The target is a DNA-directed RNA polymerase subunit from Pleosporales, possibly just one domain of it.

Target sequence: MAPIPAQSDEYSLLHIERISQYVCLSPASLNSPLPALCASIFSPLLLSYFPPAKGIVLAYEDVQLSSTPPGSKTNSSAAEPLLLRHVDEYTSPFLWATASLLVLRPEANKYLTGRITHQSKTHITLSHLNTFPVSVTKDHLPDTWTWQQAQSGKVSKGWDGRLNDEGGCWVDVNGEKIEGELKIRIRDFDGRMDGRGKGKGFLKVEGSLLSQEEERERREKGQKGKERANGAVRSSGEPIEVE

Starting minibinder sequence: GSYFYRRAERLRERYRAIKSIPSEIRRVIEAAFRSFDALPPDYDERIKRKILRFIENLIDEAERLENN

In silico complex, binder last:
């Protein structure tokens, strides 16, 4: 069981990004500028990867219009639209449209909580926020976990037949099935919506159940194995020394 | 006041029935409802459906956490 810990920078992937765009109001929008600008500027960003925010826009809030660049002076936005119309009455008005974006920003080495949705002997798949898939390949699972192949119908009841998965589950050192929620360290992510990313996955996150230290130790164990193979072969299939 | 409005209202009823929601999930749900409400009535139905499905996924997760 891996409950979501109290908030810290390592465990929160939610960010607020304040963005502003300088936009032209069409005459048709003058009666209802806020809804028109939301529909044309901010709503298209929803649930899409937004490169300036380095993440996926989950929502927006606090939409404000101003005649001046945001951050130059704090003012009441309701009062500013009237002043703008007086100054710029003979051209289409330009305004700063500003909003706070609620952004999901996966970052390497930060943590997220995911609920296991699928297991195979090569990887596990989890769901973050019941929406964003996370993949952890077996090279990033603890060495103490083993794959139990299904020998009855119980382990594969949700995954048999159509997926042709291997029918089984991972078990920990105690032989207990790995299930439920896990805390995952992010190794990498791909949130781009360019040509290759379209239609396959909105966000692809690759994670690890190992800390950076554990990954380093596993890598060092692999180097020791190579050094032993270079010095002397001691595998059971190639007895070179005393055998 | 069409299909999407009624679907949103059913989601709001489910949301209000949840007694305990992690604060970050609550923040996302409420902001997403506000983003949905900001859409014009004749806005792209694909976007409306996408947002409501996201809200529903979050509510499903919150309900699951409460039952566990």
């Amino acid at each position: 069981m891996a409950p979501i810990p109290a908030q810290s920078d390592e465990y929160s992937l939610l960010h607020i990004e304040r963005i502003s765009q300088y936009v032209c109001l069409s005459p048709a929008s003058l009666n209802s500028p806020l809804p028109a600008l939301c529909a044309s500027i901010f709503s298209p960003l929803l649930l899409s990867y937004f490169p300036p925010a380095k993440g996926i826009v989950l929502a927006y809030e606090d939409v404000q219009l101003s005649s001046t660049p945001p951050g130059s002076k704090t003012n009441s936005s309701a009062a500013e639209p009237l002043l703008l119309r007086h100054v710029d009455e003979y051209t289409s008005p330009f305004l700063w449209a500003t909003a706070s974006l609620l952004v999901l920003r996966p970052e390497a080495n930060k943590y997220l909580t995911g609920r296991i949705t699928h297991q195979s002997k090569t990887h596990i798949t989890l769901s973050h926020l019941n929406t964003f898939p996370v993949s952890v390949t077996k090279d990033h699972l603890p060495d103490t976990w083993t794959w139990q192949q299904a020998q009855s119908g119980k382990v594969s009841k949700g995954w048999d037949g159509r997926l042709n998965d291997e029918g089984g589950c991972w078990v920990d050192v105690n032989g207990e099935k790995i299930e439920g929620e896990l805390k995952i360290r992010i190794r990498d992510f791909d949130g781009r919506m360019d040509g290759r990313g379209k239609g396959k996955g909105f966000l692809k996150v690759e994670g690890s159940l190992l800390s950076q230290e554990e990954e380093r130790e596993r890598r060092e164990k692999g180097q020791k194995g190579k050094e032993r193979a270079n010095g002397a072969v001691r595998s059971s299939g190639e007895p070179i020394e005393v055998e | 006041g069409s299909y999407f409005y009624r679907r949103a209202e059913r989601l709001r009823e489910r949301y209000r029935a949840i007694k305990s929601i992690p604060s970050e999930i609550r923040r996302v749900i409420e902001a997403a409802f506000r983003s949905f409400d900001a859409l014009p009535p004749d806005y792209d139905e694909r976007i409306k459906r996408k947002i409501l499905r996201f809200i529903e996924n979050l509510i499903d997760e919150a309900e699951r956490l409460e039952n566990n």

All structures and binding outcomes described here are computed predictions rather than laboratory measurements.

## Design 1: positions 31 and 54

The binder takes serine in place of Ala31, which only grazes the target, and leucine in place of Phe54, which rests against target Leu47, Leu58, Thr131 and Phe132. The design ranks worse than the starting sequence, which remains the current lead. Ser31 adds a hydrogen bond to target Glu61, but Leu54 keeps only target Leu58 of the ring's four partners. Underfilling this largely hydrophobic patch probably costs more than the new bond returns.

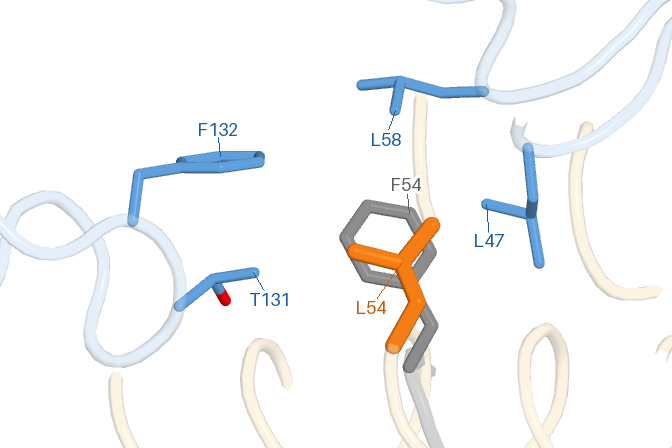
Leucine in place of binder Phe54 near target Leu47, Leu58, Thr131 and Phe132, with the old side chain gray, the new one orange and target residues blue. Here and below, any dashes link polar atoms that lie close in one sampled model; the discussion ignores those that don't recur across predictions.

## Design 2: positions 27 and 61

Leucine goes in place of binder Arg27, which lies against target Ile16 and Leu102, and aspartate in place of binder Glu61, which forms a salt bridge with target Arg115. The prediction comes out level, so neither is kept. Leu27 touches only Leu102, and the shorter Asp61 loses the bridge while staying against target Asn130. Neither lost contact appears essential.

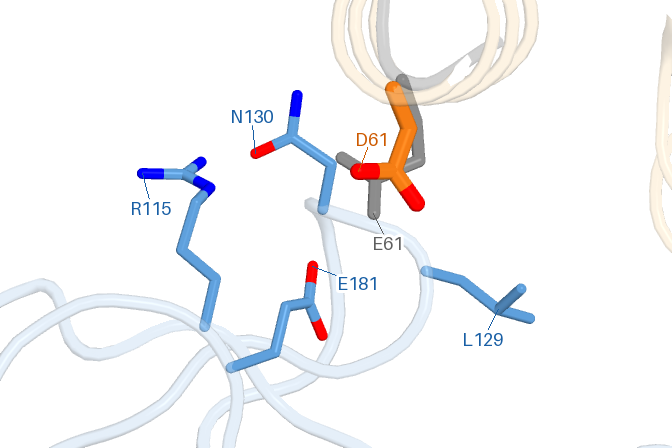
Aspartate in place of binder Glu61, near target Arg115, Asn130 and Glu181.

## Design 3: positions 31 and 38

This design has valine in place of the barely engaged binder Ala31 and glutamate in place of binder Ala38, which sits against target Cys38. It is a poorer predicted binder than the current lead. Val31 reaches target Ala59, Glu61 and Leu102, but Glu38 hardly meets Cys38. A long, charged side chain may suit that contact poorly, though either substitution could be responsible.

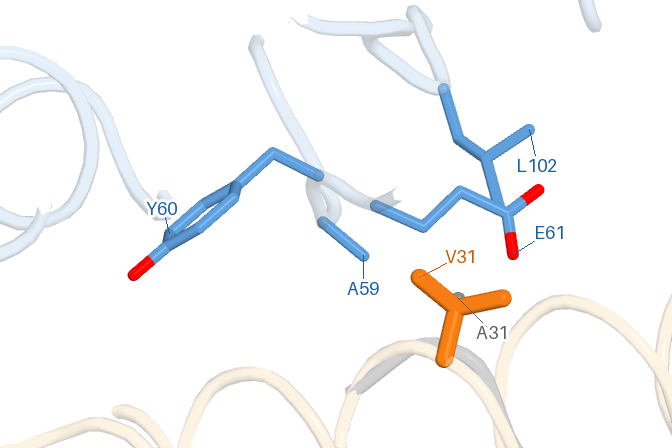
Valine in place of binder Ala31, near target Ala59, Tyr60, Glu61 and Leu102.

## Design 4: positions 24 and 43

Binder Glu24 hydrogen-bonds to target Ser12 and touches Leu14, while binder Tyr43 contacts target Ser43 and Ala39, bonding to the latter's backbone. With tryptophan in place of Glu24 and leucine in place of Tyr43, the design comes out behind in the prediction. Trp24 spreads over target Glu10, Tyr11, Leu14 and Leu129, and Leu43 retains only Ala39. Both hydrogen bonds disappear, and the added nonpolar surface apparently does not compensate.

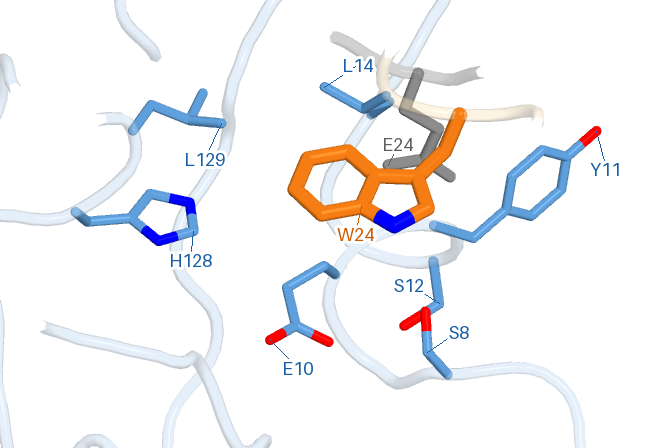
Tryptophan in place of binder Glu24, near target Glu10, Tyr11, Ser12, Leu14 and Leu129.

## Design 5: positions 43 and 60

Here the binder has glutamate in place of Tyr43, the loop residue beside target Ala39 and Ser43, and glutamate in place of Asp60, which scarcely reaches target Asn130. The design ranks better and becomes the current lead, carrying both substitutions forward. Glu43 hydrogen-bonds to Ser43, and Glu60, one carbon longer than aspartate, does the same with Asn130. Binder Ala38 and Ile47 also settle against target Tyr60 and Ser43, respectively. Well-placed polar groups plausibly explain the gain, but the credit cannot be divided.

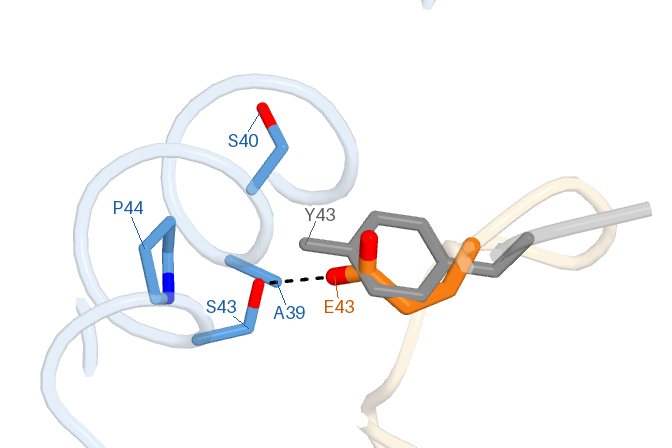
Glutamate in place of binder Tyr43, near target Ala39, Ser40, Ser43 and Pro44.

## Design 6: positions 28 and 35

Tryptophan goes in place of binder Val28, which nestles against target Leu58 and Leu102, and aspartate in place of binder Ser35, which hydrogen-bonds to the backbone of target Tyr60. The result ranks far worse than the current lead. No reliable bound arrangement emerges, so the new contacts are unknown. The large ring may crowd the leucines, or the charge may be unwelcome against the target's strand.

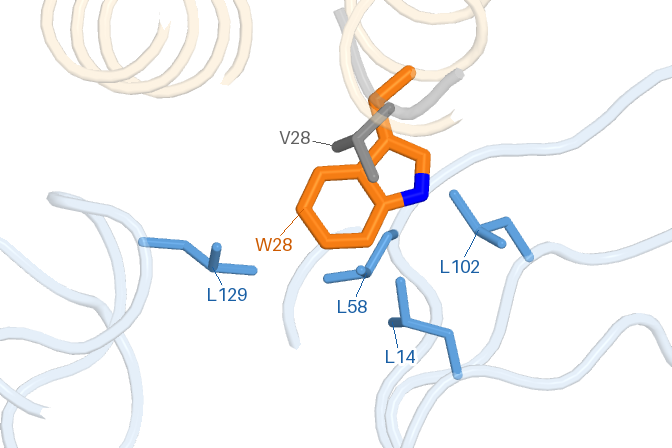
Tryptophan in place of binder Val28, with target Leu14, Leu58, Leu102 and Leu129.

## Design 7: position 58

The only substitution is lysine in place of binder Leu58, which leans on target Leu129. This is a much poorer predicted binder, and it cannot be placed on the target with confidence. The likely problem is that a charged group, which needs water or a polar partner, disrupts a hydrophobic contact.

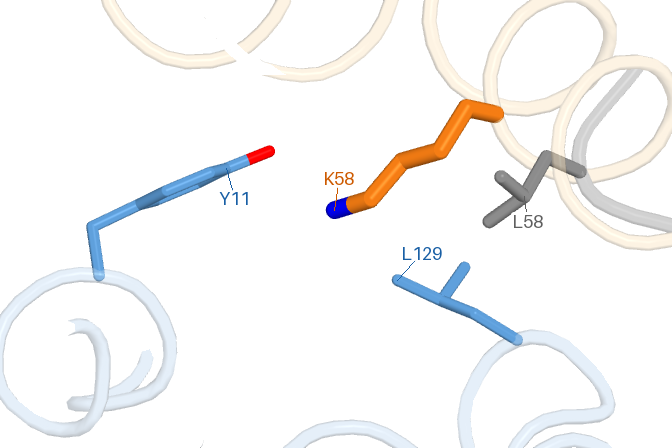
Lysine in place of binder Leu58, with target Tyr11 and Leu129.

## Design 8: positions 24 and 43

In the current lead, binder Glu24 lies against target Tyr11 and Leu14, and binder Glu43 bonds to target Ser43. Phenylalanine in place of Glu24, with proline in place of Glu43, ranks worse. Phe24 keeps both neighbors, adds target Leu129 and makes a backbone hydrogen bond to Tyr11, while Pro43 has no lasting contact. Proline may strain the loop, although this is also the second design to fall behind with an aromatic residue at position 24.

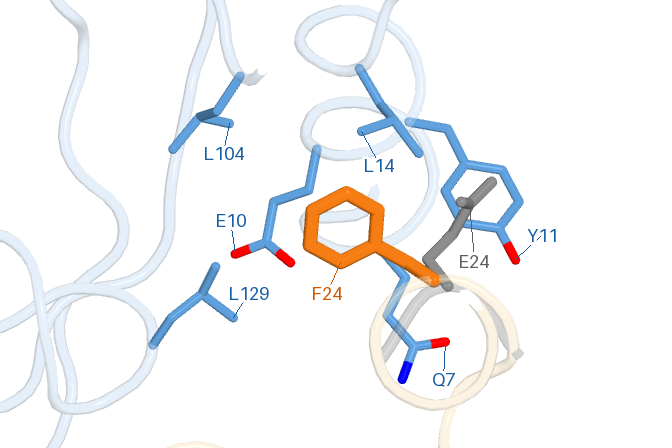
Phenylalanine in place of binder Glu24, near target Tyr11, Leu14 and Leu129.

## Design 9: position 43

The binder now takes histidine in place of Glu43, the hydrogen-bond partner of target Ser43. It comes out ahead in the prediction and becomes the current lead, with His43 and Glu60 carried forward. His43 itself holds no consistent contact with the target. Elsewhere, binder Ser35 gains a backbone hydrogen bond to target Tyr60 and binder Leu39 meets target Cys38, while binder Ala38 leaves Tyr60. The benefit may be indirect, through a better-seated loop or the removal of a negative charge.

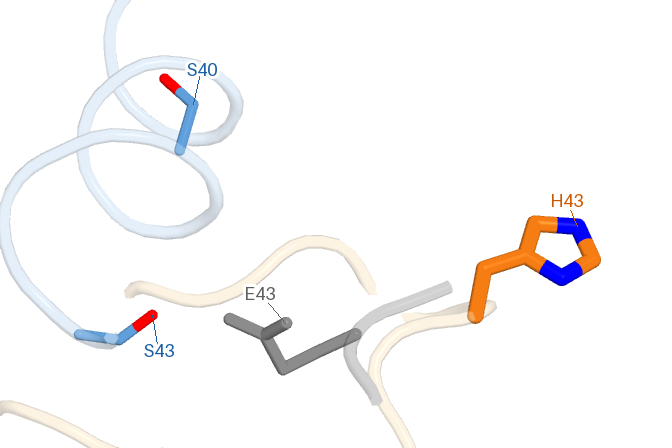
Histidine in place of binder Glu43, near target Ser40 and Ser43.

## Design 10: position 35

Valine goes in place of binder Ser35, which rests on target Tyr60 and hydrogen-bonds to its backbone. The design ranks about the same, and the current lead stands. Val35 gives up the hydrogen bonds but sits against target Ala59 and Tyr60, and several neighboring contacts shift. A small nonpolar group seems to repay roughly what the polar one provided.

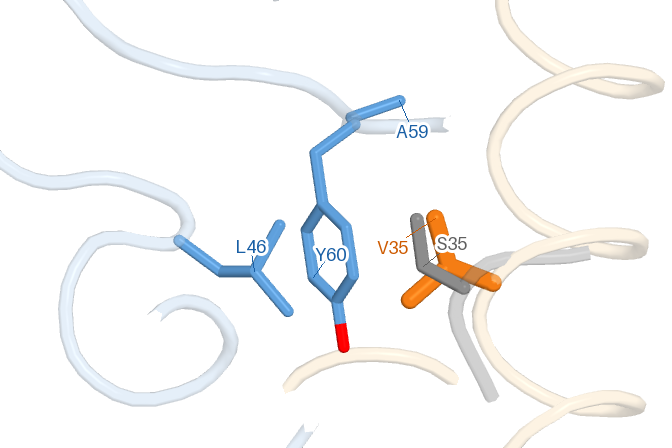
Valine in place of binder Ser35, near target Leu46, Ala59 and Tyr60.

## Design 11: position 35

Next comes isoleucine in place of binder Ser35, again altering the contact with target Tyr60. The prediction puts this design behind the current lead. Ile35 touches the same residues as valine, but the salt bridge from binder Arg34 to target Glu61 is now lost as well. One extra carbon may be enough to nudge the helix away from the strand.

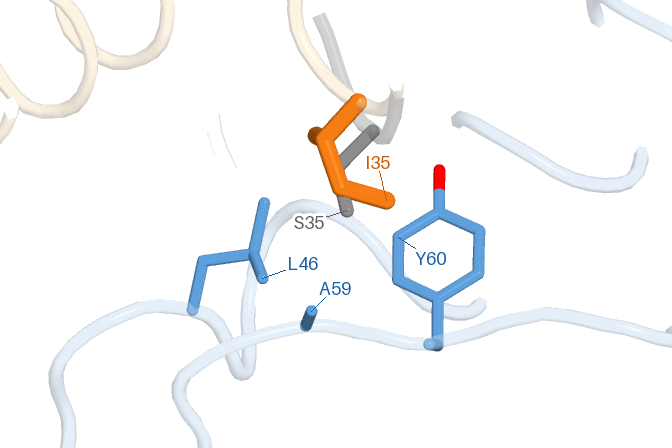
Isoleucine in place of binder Ser35, near target Leu46, Ala59 and Tyr60.

## Design 12: positions 35 and 60

This design has phenylalanine in place of binder Ser35 and histidine in place of binder Glu60, the residues that bond to target Tyr60 and Asn130, respectively. It ranks far worse. Phe35 contacts target Ser43, Leu46 and Tyr60 without serine's hydrogen bonds, His60 only brushes Asn130, and binder Asn57 loses its backbone bond to Asn130. The outcome fits a size limit at position 35, but the weakened hold on Asn130 could matter too.

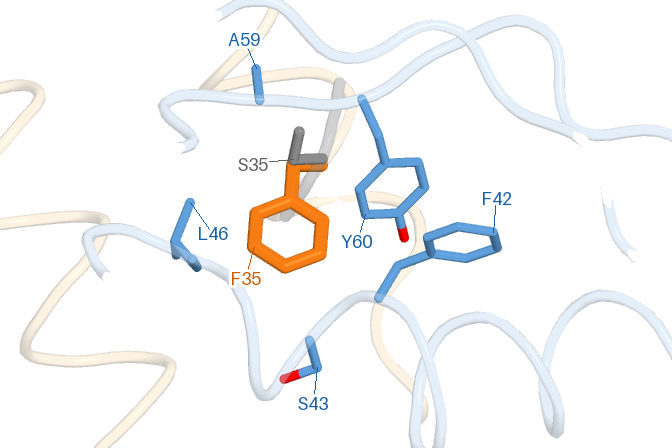
Phenylalanine in place of binder Ser35, near target Ser43, Leu46, Ala59 and Tyr60.

## Design 13: positions 51 and 58

Binder Ile51 lies against target Leu46, and binder Leu58 against target Leu129. Glutamate in place of Ile51, with phenylalanine in place of Leu58, gives a much poorer predicted binder. Phe58 extends to target Thr131 and Phe132, but Glu51 makes only glancing contact with the target's leucines. A charge facing this oily surface is a likely cause, though the larger ring may also disturb the fit.

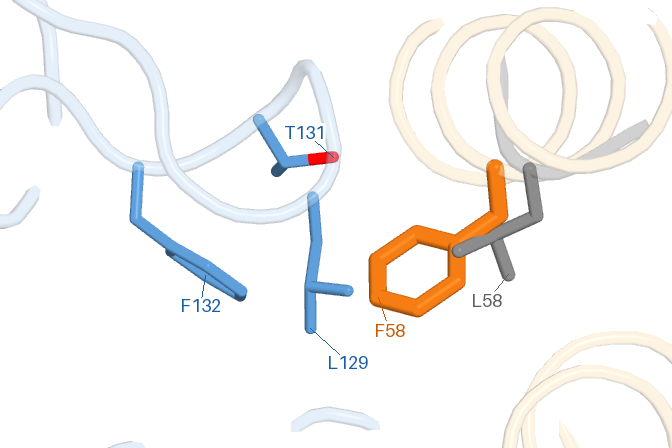
Phenylalanine in place of binder Leu58, near target Leu129, Thr131 and Phe132.

## Design 14: positions 27 and 51

Glutamate goes in place of binder Arg27, which now only skims target Leu14, Ile16 and Leu102, and valine in place of binder Ile51, the partner of target Leu46. The ranking is essentially unchanged, and neither is adopted. Glu27 makes no persistent contact, while Val51 still meets Leu46. Position 27 seems peripheral enough to accept a charge reversal, and position 51 appears to tolerate a smaller side chain that stays hydrophobic.

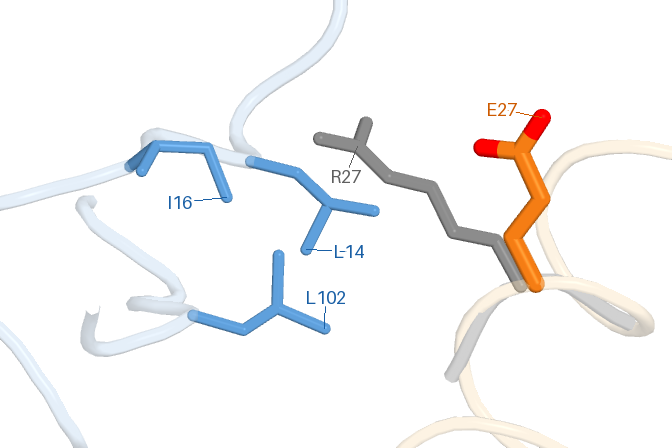
Glutamate in place of binder Arg27, near target Leu14, Ile16 and Leu102.

## Design 15: positions 39 and 61

The substitutions are methionine in place of binder Leu39, which touches target Cys38 and Ala39, and aspartate in place of binder Glu61, which pairs with target Arg115. This design is level with the current lead in the prediction and is not kept. Met39 shifts to target Ser43, where binder His43 gains a hydrogen bond, and Asp61 again loses the salt bridge. That bridge may be worth little because either acid also sits near the like-charged target Glu181.

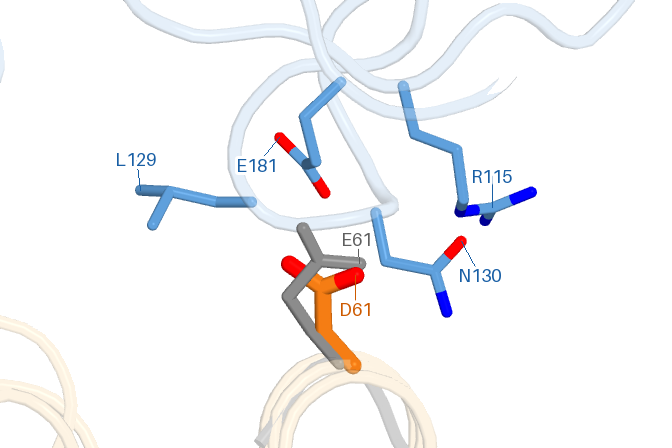
Aspartate in place of binder Glu61, beside target Arg115, Asn130 and Glu181.

## What the predictions favor

The best design overall is design 9, with histidine in place of Tyr43 and glutamate in place of Asp60. It ranks better than the start, and its interface is predicted with confidence.

Its sequence: GSYFYRRAERLRERYRAIKSIPSEIRRVIEAAFRSFDALPPDHDERIKRKILRFIENLIEEAERLENN

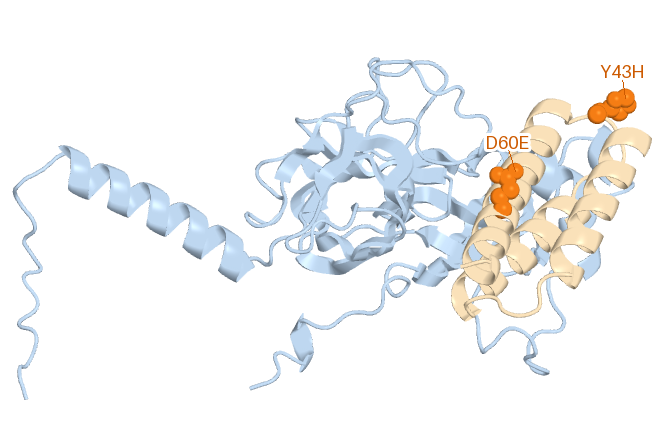
The whole final complex, with the target pale blue, the binder pale orange and side chains that differ from the start as orange spheres.

The predictions favor a hydrophobic center. Binder Val28 meets target Leu14, Leu58 and Leu102, an aromatic ring at binder position 54 covers target Leu47, Leu58, Thr131 and Phe132, and aliphatic side chains at binder positions 51 and 58 face target Leu46 and Leu129. Binder position 35 suits a small residue, serine or valine, against target Tyr60.

Around that center, the favored design holds target Asn130 with binder Asn57 and Glu60, and pairs binder Arg34 and Arg64 with target Glu61 and Glu181. Histidine does best among the residues tried at binder position 43, while positions 27, 39 and 61 appear forgiving.

The clearest things to avoid in the binder are lysine at position 58 and isoleucine at 35. Paired substitutions also caution against a charge at 35, 38 or 51, a smaller residue at 54, and aromatic bulk at 24, 28, 35 or 58, even where it adds contacts.